# Side-chain changes in a minibinder against ribonuclease H

Ribonuclease H cleaves the RNA strand of RNA–DNA hybrids, and the target here was the enzyme from Anaerofustis sp. The site comprised an exposed β-strand and neighboring helices, with aromatic and leucine side chains lying among lysines.

Target sequence: MYKIYTDGSCLKNPGKGGWAFAIFKNNKLLQLGSGANSNTTNNRMELTAIIKALKFTKFKNIDIYSDSQWCINCAQNIWKKKANLDLWKEFENYSKTKNINFHWVKGHSGNKYNDFVDKLAFKEASQI

Starting sequence of the 87-residue binder: VIVKVEVLDDGTLKIKIKINKNENTLFYEGLTKKQRKKLVKFLKKYLKEHPDDDSKEQYIPLIDKDGKISYLPIPPGVPIPFLRFSR

The predicted pose of the binder on its target:
Amino acid sequence: MYKIYTDGSCLKNPGKGGWAFAIFKNNKLLQLGSGANSNTTNNRMELTAIIKALKFTKFKNIDIYSDSQWCINCAQNIWKKKANLDLWKEFENYSKTKNINFHWVKGHSGNKYNDFVDKLAFKEASQI
Amino acid sequence: VIVKVEVLDDGTLKIKIKINKNENTLFYEGLTKKQRKKLVKFLKKYLKEHPDDDSKEQYIPLIDKDGKISYLPIPPGVPIPFLRFSR
Repeated sequence: MYKIYTDGSCLKNPGKGGWAFAIFKNNKLLQLGSGANSNTTNNRMELTAIIKALKFTKFKNIDIYSDSQWCINCAQNIWKKKANLDLWKEFENYSKTKNINFHWVKGHSGNKYNDFVDKLAFKEASQI
Repeated sequence: VIVKVEVLDDGTLKIKIKINKNENTLFYEGLTKKQRKKLVKFLKKYLKEHPDDDSKEQYIPLIDKDGKISYLPIPPGVPIPFLRFSR
């Protein structure tokens, strides 16, 4: 299984935001992506990180790690998707060809992979 | 060391780096054409000048709105065989 860590950050909510993902196999980094948005929300950046990981990954059997309860619960259809429907449409488009297991991680908990994508997303937001 | 650069249809910069058997792919979204050129030029120069740096610290390069290169340290124990910057 390929492990994907994702995170989003927003300096103000709404405001300048950033997103990042990192894809690992056997603790080896294979793919890394990041970007920024000048006027967005924290939830939109968290979900964008997942969408971009799905868009750019060549791997079909993946574990996704996120500290966003909203993203994970909505992606698993535990919660209804009531907002950001444009992004949820993109998620469905890229996820339908994949076998995905979602894992919640506590943010800022010392997980080095989650901390890495958190810092990358924050750096992206801070540089625009 | 092989560096392949592609700009995707949405403007995302894709950089594929191969060192021996190891391949890493970086995606930078939202960069201007000027930022993309500067980052690619920097990375290619660095890899040419430091092909087998065994430094204990590794970094991911980023470029800001003013074209300045900055670095994000990679946590210890994350093996990225291609991006090693000396302090």

The binder's third strand paired, through Thr25, Phe27 and Glu29, with the backbone of target Leu30, Leu32 and Ser34. Its fourth and fifth strands faced the target helix bearing Phe116 and Leu120, and the following loop reached target Lys112 and Lys28.

All structures were computed, and each reported shift in binding reflects how a structure prediction model judged the interface, with nothing measured. Each variant was made from and compared with the baseline, the best design up to that point.

## Glutamate in place of Leu8 and valine in place of Leu62

Predicted affinity decreased with these two strand changes. Leu8 had rested against target Phe56, which glutamate hardly reached, while the shorter valine kept target Lys123 but lost Leu120. The binder's Pro75 and Pro76 also let go of target Lys112. Reduced nonpolar contact was a plausible cause, though neither change was tested alone.

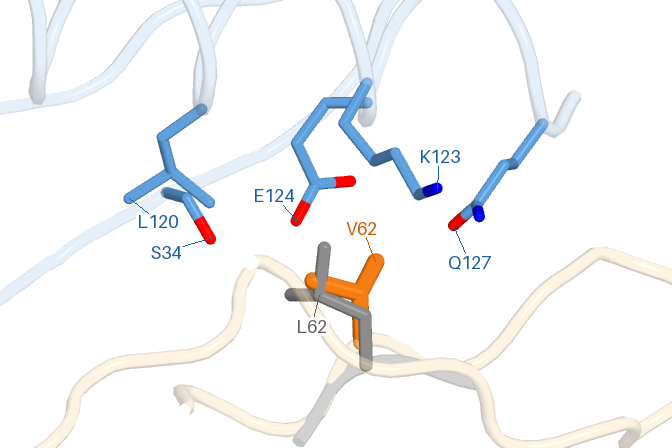
Valine in place of Leu62, with the old side chain gray, the new one orange, and target residues including Leu120 and Lys123 blue. Only one of the repeated predictions is pictured each time, with dashes for its possible hydrogen bonds; only those that persist from model to model count as bonds in the text.

## Asparagine in place of Pro79 and valine in place of Ile80

This pair of loop changes was predicted to stabilize the complex, and both entered the baseline. Pro79 had lain against target Asn27 and Lys28, whereas asparagine formed a backbone-to-backbone hydrogen bond with Asn27. Valine preserved isoleucine's contact with target Leu29. Replacing proline frees a backbone NH and loosens the chain, which may have helped the loop pair with the target, although valine could also have contributed.

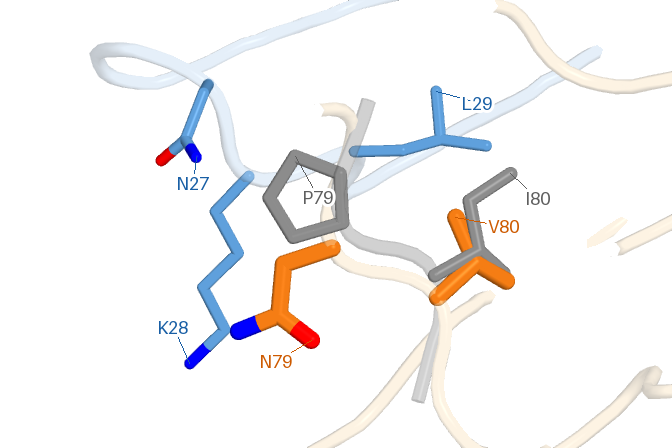
Asparagine in place of Pro79 and valine in place of Ile80, with target Asn27, Lys28 and Leu29.

## Tryptophan in place of both Tyr28 and Ser70

The two tryptophans were computed to be strongly unfavorable. In the baseline, Tyr28 had grazed target Ser34 and Ser70 had hydrogen-bonded to target Gln127. The variant could not be placed reliably on the target, so crowding by the large rings remained only a conjecture.

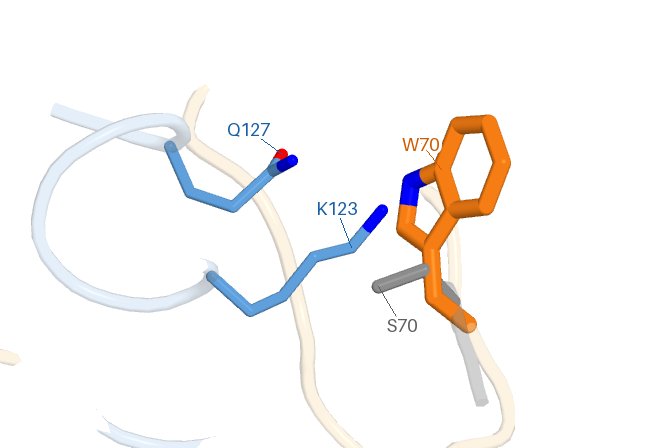
Tryptophan in place of Ser70, with target Lys123 and Gln127.

## Lysine in place of Glu23 and proline in place of Leu72

Predicted affinity was lower for this variant. Position 23 stayed at the fringe of target Leu30. Leu72 had nestled among target Phe116, Lys119 and Leu120, but proline only brushed Leu120, and the binder's loop lost hydrogen bonds to target Lys112 and Asn27. Proline, which has little reach and suits strands poorly, was the likelier cause.

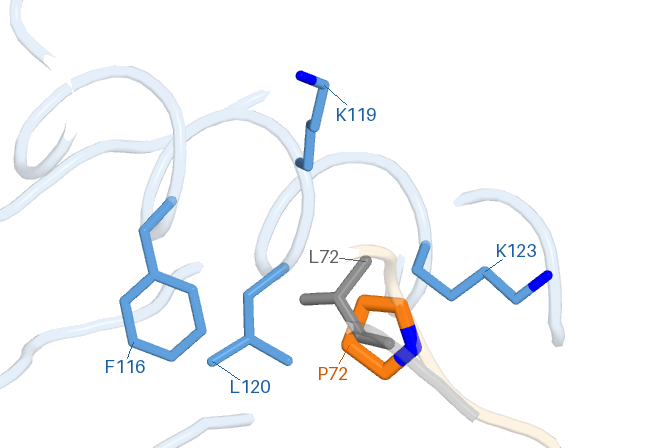
Proline in place of Leu72, with target Phe116, Lys119, Leu120 and Lys123.

## Lysine in place of Asn22

This change in the third strand was predicted to be neutral and was not kept. Asparagine had touched and hydrogen-bonded to target Lys28, whereas lysine found no lasting partner. That hydrogen bond apparently contributed little, as is common where water can compete.

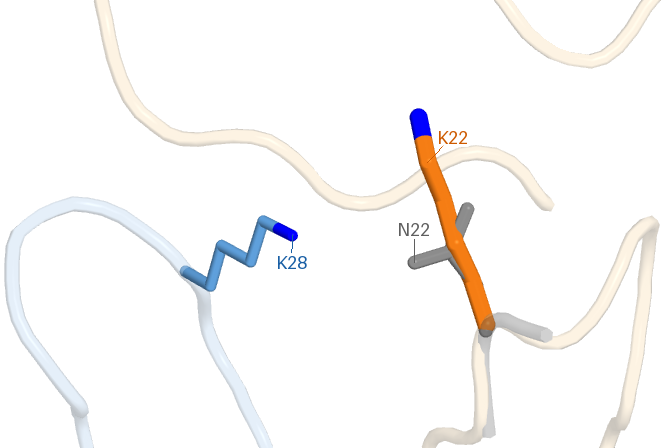
Lysine in place of Asn22, with target Lys28.

## Aspartate in place of Glu23

Shortening this acidic side chain left predicted affinity about the same, and the baseline stood. Both residues only skimmed target Leu30, so there was little to lose. An added contact between binder Asn79 and target Asn27 made no evident difference.

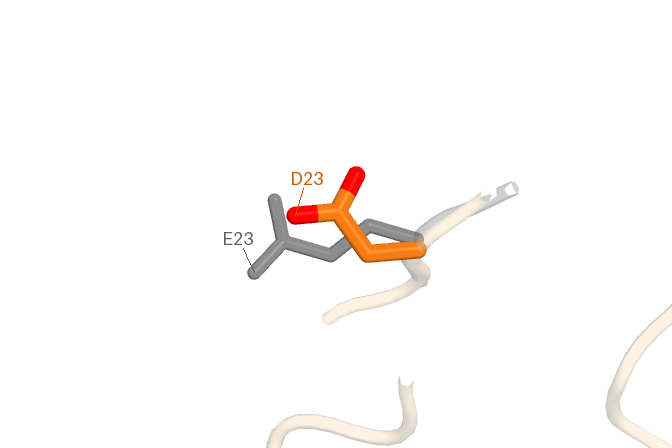
Aspartate in place of Glu23, with no target residue near enough to be drawn.

## Leucine in place of Asn24

Predicted affinity increased with leucine at this third-strand position, and the variant became the baseline. Asparagine had hydrogen-bonded to the backbone of target Leu29, while leucine lay against both Leu29 and Leu30. Binder Asn79 also gained contact with target Asn27. Covering the two target leucines with a nonpolar side chain was probably worth more than the lost hydrogen bond.

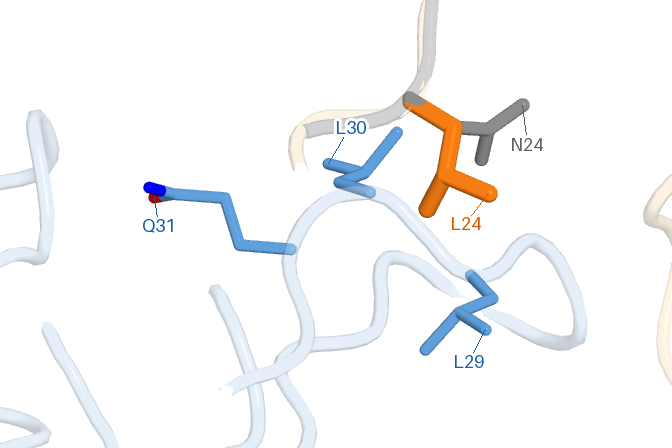
Leucine in place of Asn24, with target Leu29, Leu30 and Gln31.

## Methionine in place of Pro73

Methionine in the fifth strand was computed to be neither favorable nor unfavorable, so proline stayed. Each made only glancing contact with target Phe116, suggesting that the longer chain found nothing more to cover. Binder Ile60 lost its contact with that ring at no apparent cost.

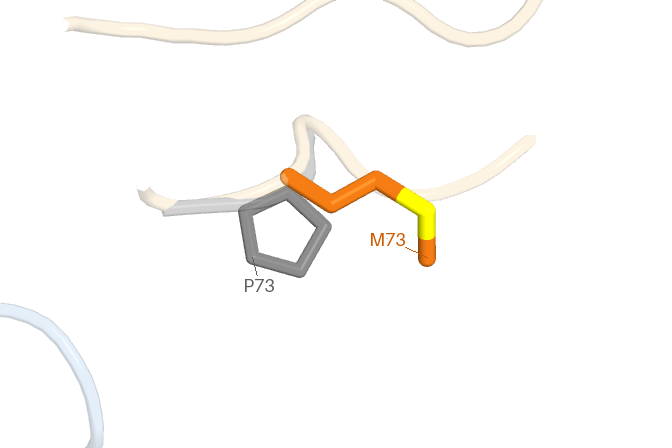
Methionine in place of Pro73, with no target residue near enough to be drawn.

## Aspartate in place of Glu29

Predicted affinity was essentially unchanged by the shorter acid, which was not carried forward from this variant. Aspartate lost glutamate's hydrogen bond to target Trp19 but still touched the ring, paired with the backbone of target Ser34 and formed the salt bridge to target Lys52. These surviving interactions seemed sufficient.

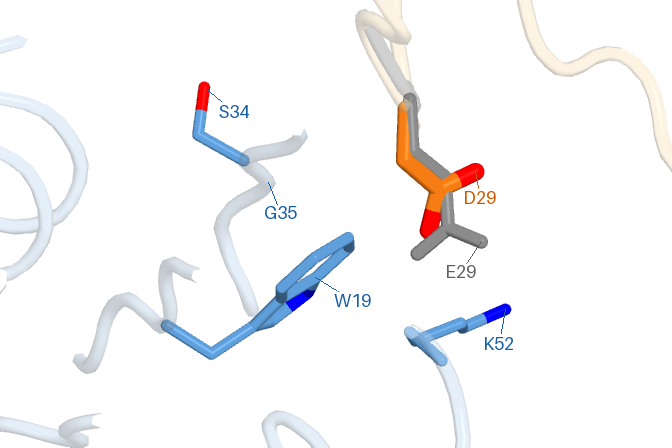
Aspartate in place of Glu29, with target Trp19, Ser34 and Lys52.

## Aspartate in place of Lys21

Reversing this loop charge was predicted to be neutral, leaving the baseline as it was. An acid might have attracted target Lys28, but aspartate, like lysine before it, scarcely reached that residue and formed no salt bridge.

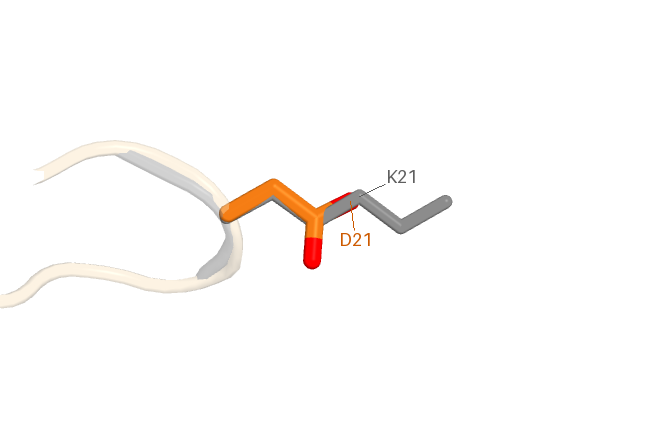
Aspartate in place of Lys21, with no target residue near enough to be drawn.

## Methionine in place of Asn22, glutamine in place of Glu29 and proline in place of Ile63

Together these changes were predicted to destabilize the complex. Methionine touched target Lys28 without asparagine's hydrogen bond. Glutamine exchanged the salt bridge to target Lys52 for a hydrogen bond and lost the one to Trp19, while proline retained the backbone bond to target Gln127. Because the bonds to Lys28 and Trp19 had seemed dispensable earlier, the missing charge or strain from proline in the fourth strand offered likelier explanations.

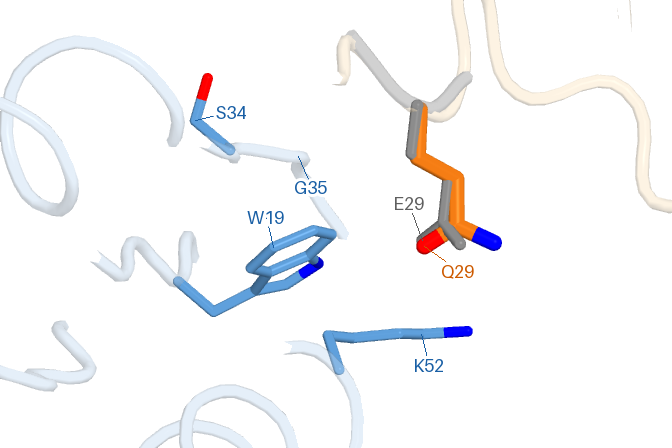
Glutamine in place of Glu29, with target Trp19, Ser34 and Lys52.

## Serine in place of Asn22, methionine in place of Lys65 and lysine in place of Leu72

Predicted affinity decreased sharply. Serine still hydrogen-bonded to target Lys28. Methionine touched target Gln127 and Ile128 but lacked the backbone bond that Lys65 had made to Gln127. Lysine at 72 met target Leu120 and Lys123, abandoning Phe116 and Lys119, and the binder's loop lost contacts with target Asn27. Placing a positive charge on a nonpolar patch rimmed by lysines was plausibly costly, though its share was not isolated.

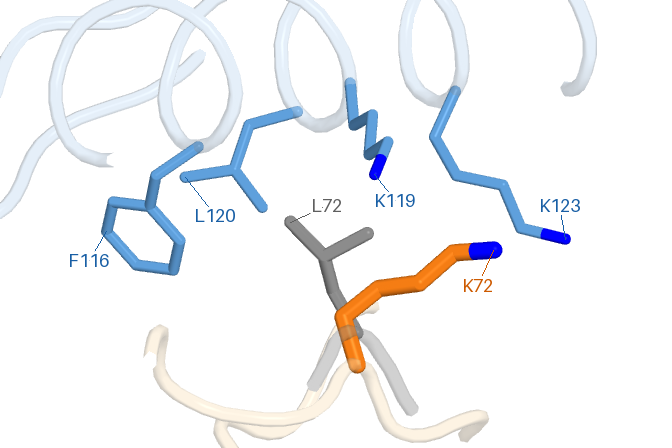
Lysine in place of Leu72, with target Phe116, Lys119, Leu120 and Lys123.

## Phenylalanine in place of Leu62, isoleucine in place of Leu72 and glutamine in place of Pro73

This combination had little effect on predicted affinity and was set aside. Phenylalanine kept target Leu120 and traded Lys123 for Glu124. Isoleucine kept target Phe116 and Leu120 and traded Lys119 for Lys123, while glutamine remained as peripheral as proline. Positions 62 and 72 appeared to tolerate new shapes that stayed hydrophobic and still covered the helix.

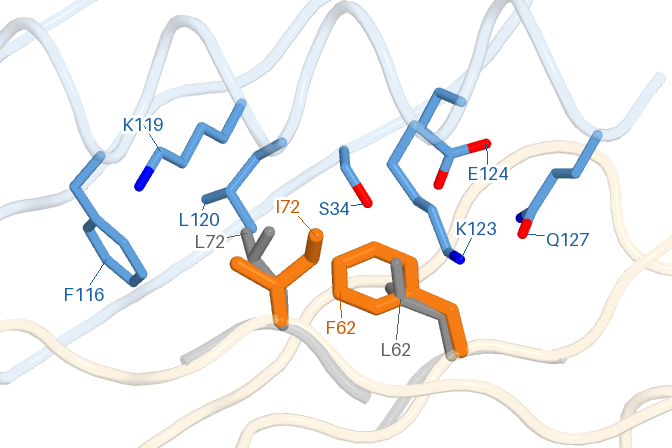
Phenylalanine in place of Leu62 and isoleucine in place of Leu72, with target Phe116, Leu120, Lys123 and Glu124.

## Methionine in place of Asp10, valine in place of Leu24 and histidine in place of Glu29

The three changes were predicted to be deleterious. Methionine lost the salt bridge from Asp10 to target Lys55 and made no persistent contact. Histidine stayed against target Trp19 but lost both the hydrogen bond to it and the salt bridge to Lys52. Valine reached target Leu29 but no longer Leu30. Removing two acids that faced lysines probably mattered, although the smaller side chain at 24 may have added to the loss.

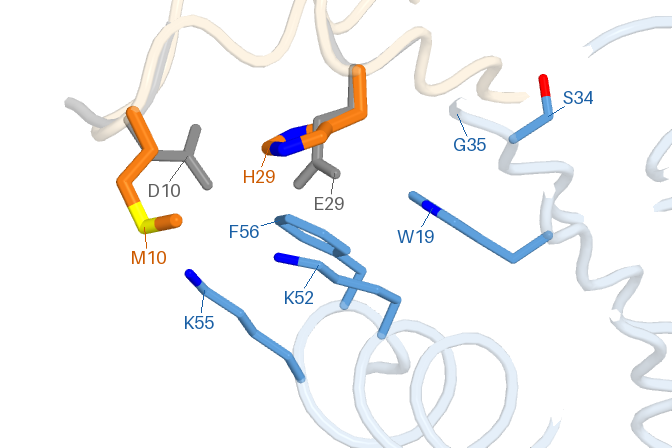
Histidine in place of Glu29 and methionine in place of Asp10, with target Trp19, Lys52, Lys55 and Phe56.

## Arginine in place of both Lys21 and Ile74

With two arginines in its loops, the binder had lower predicted affinity. Lys21 had grazed target Lys28 and Ile74 had grazed target Phe116, and neither arginine held a partner. Binder Gly77 and Asn79 lost contacts with target Asn27, while Val78 and Pro81 gained contacts with target lysines. The faint direct contacts explained little, and a shifted loop or added positive charge may have been responsible.

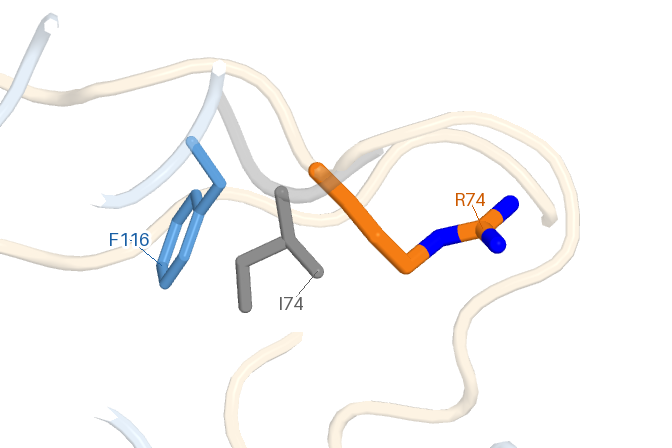
Arginine in place of Ile74, with target Phe116.

## Valine in place of Leu24, asparagine in place of Ser70 and serine in place of Pro76

This variant was predicted to be neutral and was not adopted. Here valine reached both target Leu29 and Leu30, as leucine had, and serine preserved proline's backbone bond to target Lys112. Asparagine lost the hydrogen bond from Ser70 to target Gln127, which suggested that this bond was not essential.

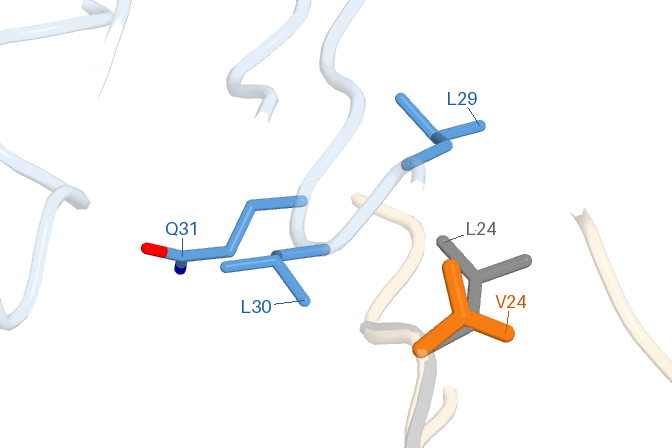
Valine in place of Leu24, with target Leu29, Leu30 and Gln31.

## Lysine in place of Leu62 and glutamate in place of Gly77

The two charged residues were computed to be unfavorable. Lysine kept leucine's contacts with target Leu120 and Lys123, adding a hydrogen bond to Ser34 and a salt bridge to Glu124. Glutamate kept glycine's backbone bond to target Asn27 and formed a salt bridge with target Lys112, which lost its bond to binder Pro76. The gained contacts did not account for the outcome; perhaps they failed to repay the cost of stripping water from the charges.

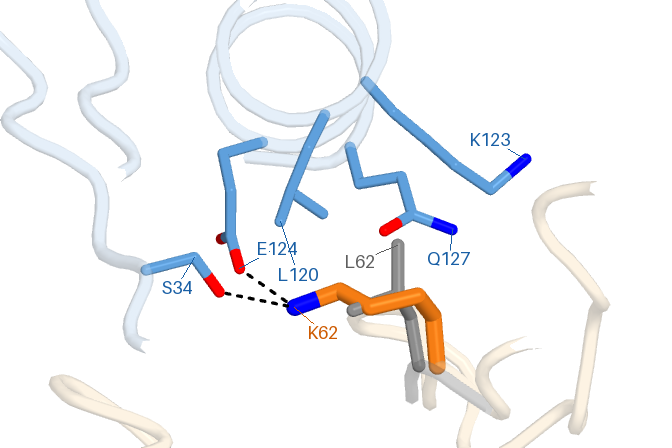
Lysine in place of Leu62, with target Ser34, Leu120, Lys123 and Glu124.

## Valine in place of Leu24 and serine in place of Asn79

Predicted affinity held about level with these smaller residues, and neither was kept. Valine again covered target Leu29 and Leu30. Serine gave up asparagine's packing against target Asn27 and Lys28 but retained backbone bonds to Asn27 and Leu29, implying that position 79 acted mainly through its backbone.

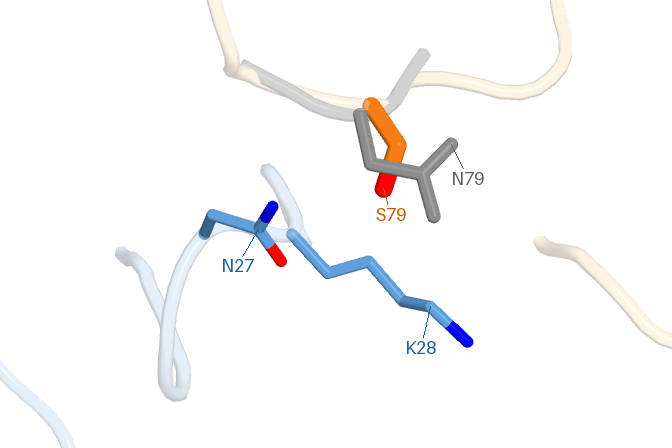
Serine in place of Asn79, with target Asn27 and Lys28.

## Aspartate in place of Glu29, glutamate in place of Tyr46 and asparagine in place of Asp64

This set was predicted to be beneficial, and all three changes joined the baseline. Aspartate again lost the hydrogen bond to target Trp19 and kept the salt bridge to Lys52. Position 46, in the binder's helix, had no lasting target contact before or after, and asparagine lay against target Gln127 as Asp64 had. Binder Phe27 gained contact with target Phe21. Since aspartate at 29 had been neutral alone, the gain presumably involved one or both of the other changes, but their contacts did not reveal how.

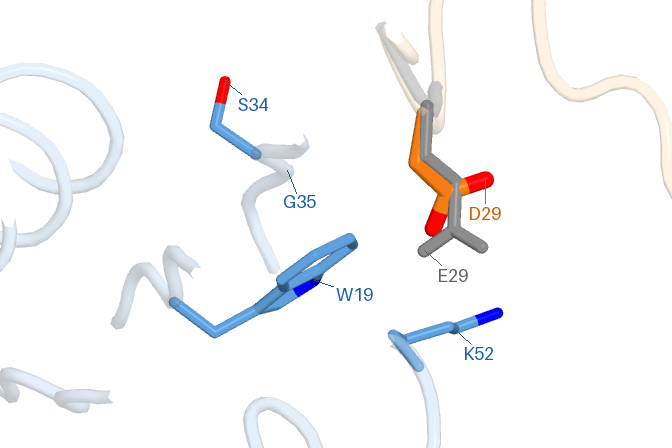
Aspartate in place of Glu29, with target Trp19, Ser34, Gly35 and Lys52.

## The resulting design and the target's preferences

That last variant was the best overall, with a confidently modelled interface and far higher predicted affinity than the starting design. It carried leucine in place of Asn24, aspartate in place of Glu29, glutamate in place of Tyr46, asparagine in place of both Asp64 and Pro79, and valine in place of Ile80.

Final sequence: VIVKVEVLDDGTLKIKIKINKNELTLFYDGLTKKQRKKLVKFLKKELKEHPDDDSKEQYIPLINKDGKISYLPIPPGVNVPFLRFSR

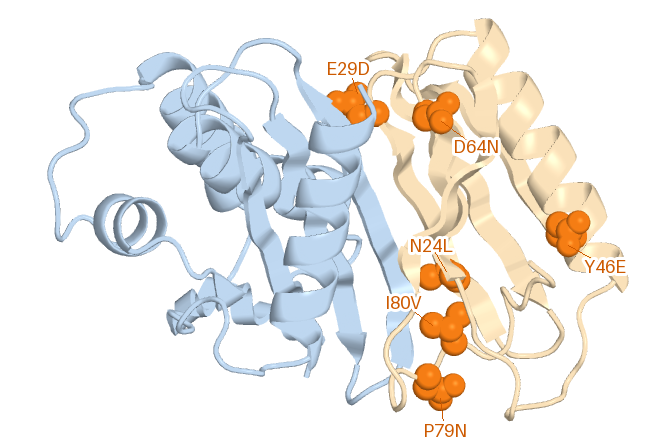
The whole final complex, with the target pale blue, the binder pale orange and the side chains that differ from the start as orange spheres.

The predictions favored a binder that paired its backbone with the target's strand through positions 25, 27 and 29, with nonpolar side chains alongside. Leucine at 24, or valine in some combinations, covered target Leu29 and Leu30, while binder Phe27 met target Phe21 and Phe56. Against the helix bearing target Phe116 and Leu120, they favored sizable hydrophobic residues: leucine or phenylalanine at 62, and leucine or isoleucine at 72.

Around this core, the preferred designs had an acid of either length at 29 for target Lys52, retained Asp10 for target Lys55, and used a residue with a free backbone NH at 79. The predictions disfavored variants with lysine at 62 or 72, valine at 62, proline at 63 or 72, no acid at 29, paired arginines at 21 and 74, or paired tryptophans at 28 and 70, although each of these cautions came from changes made in combination.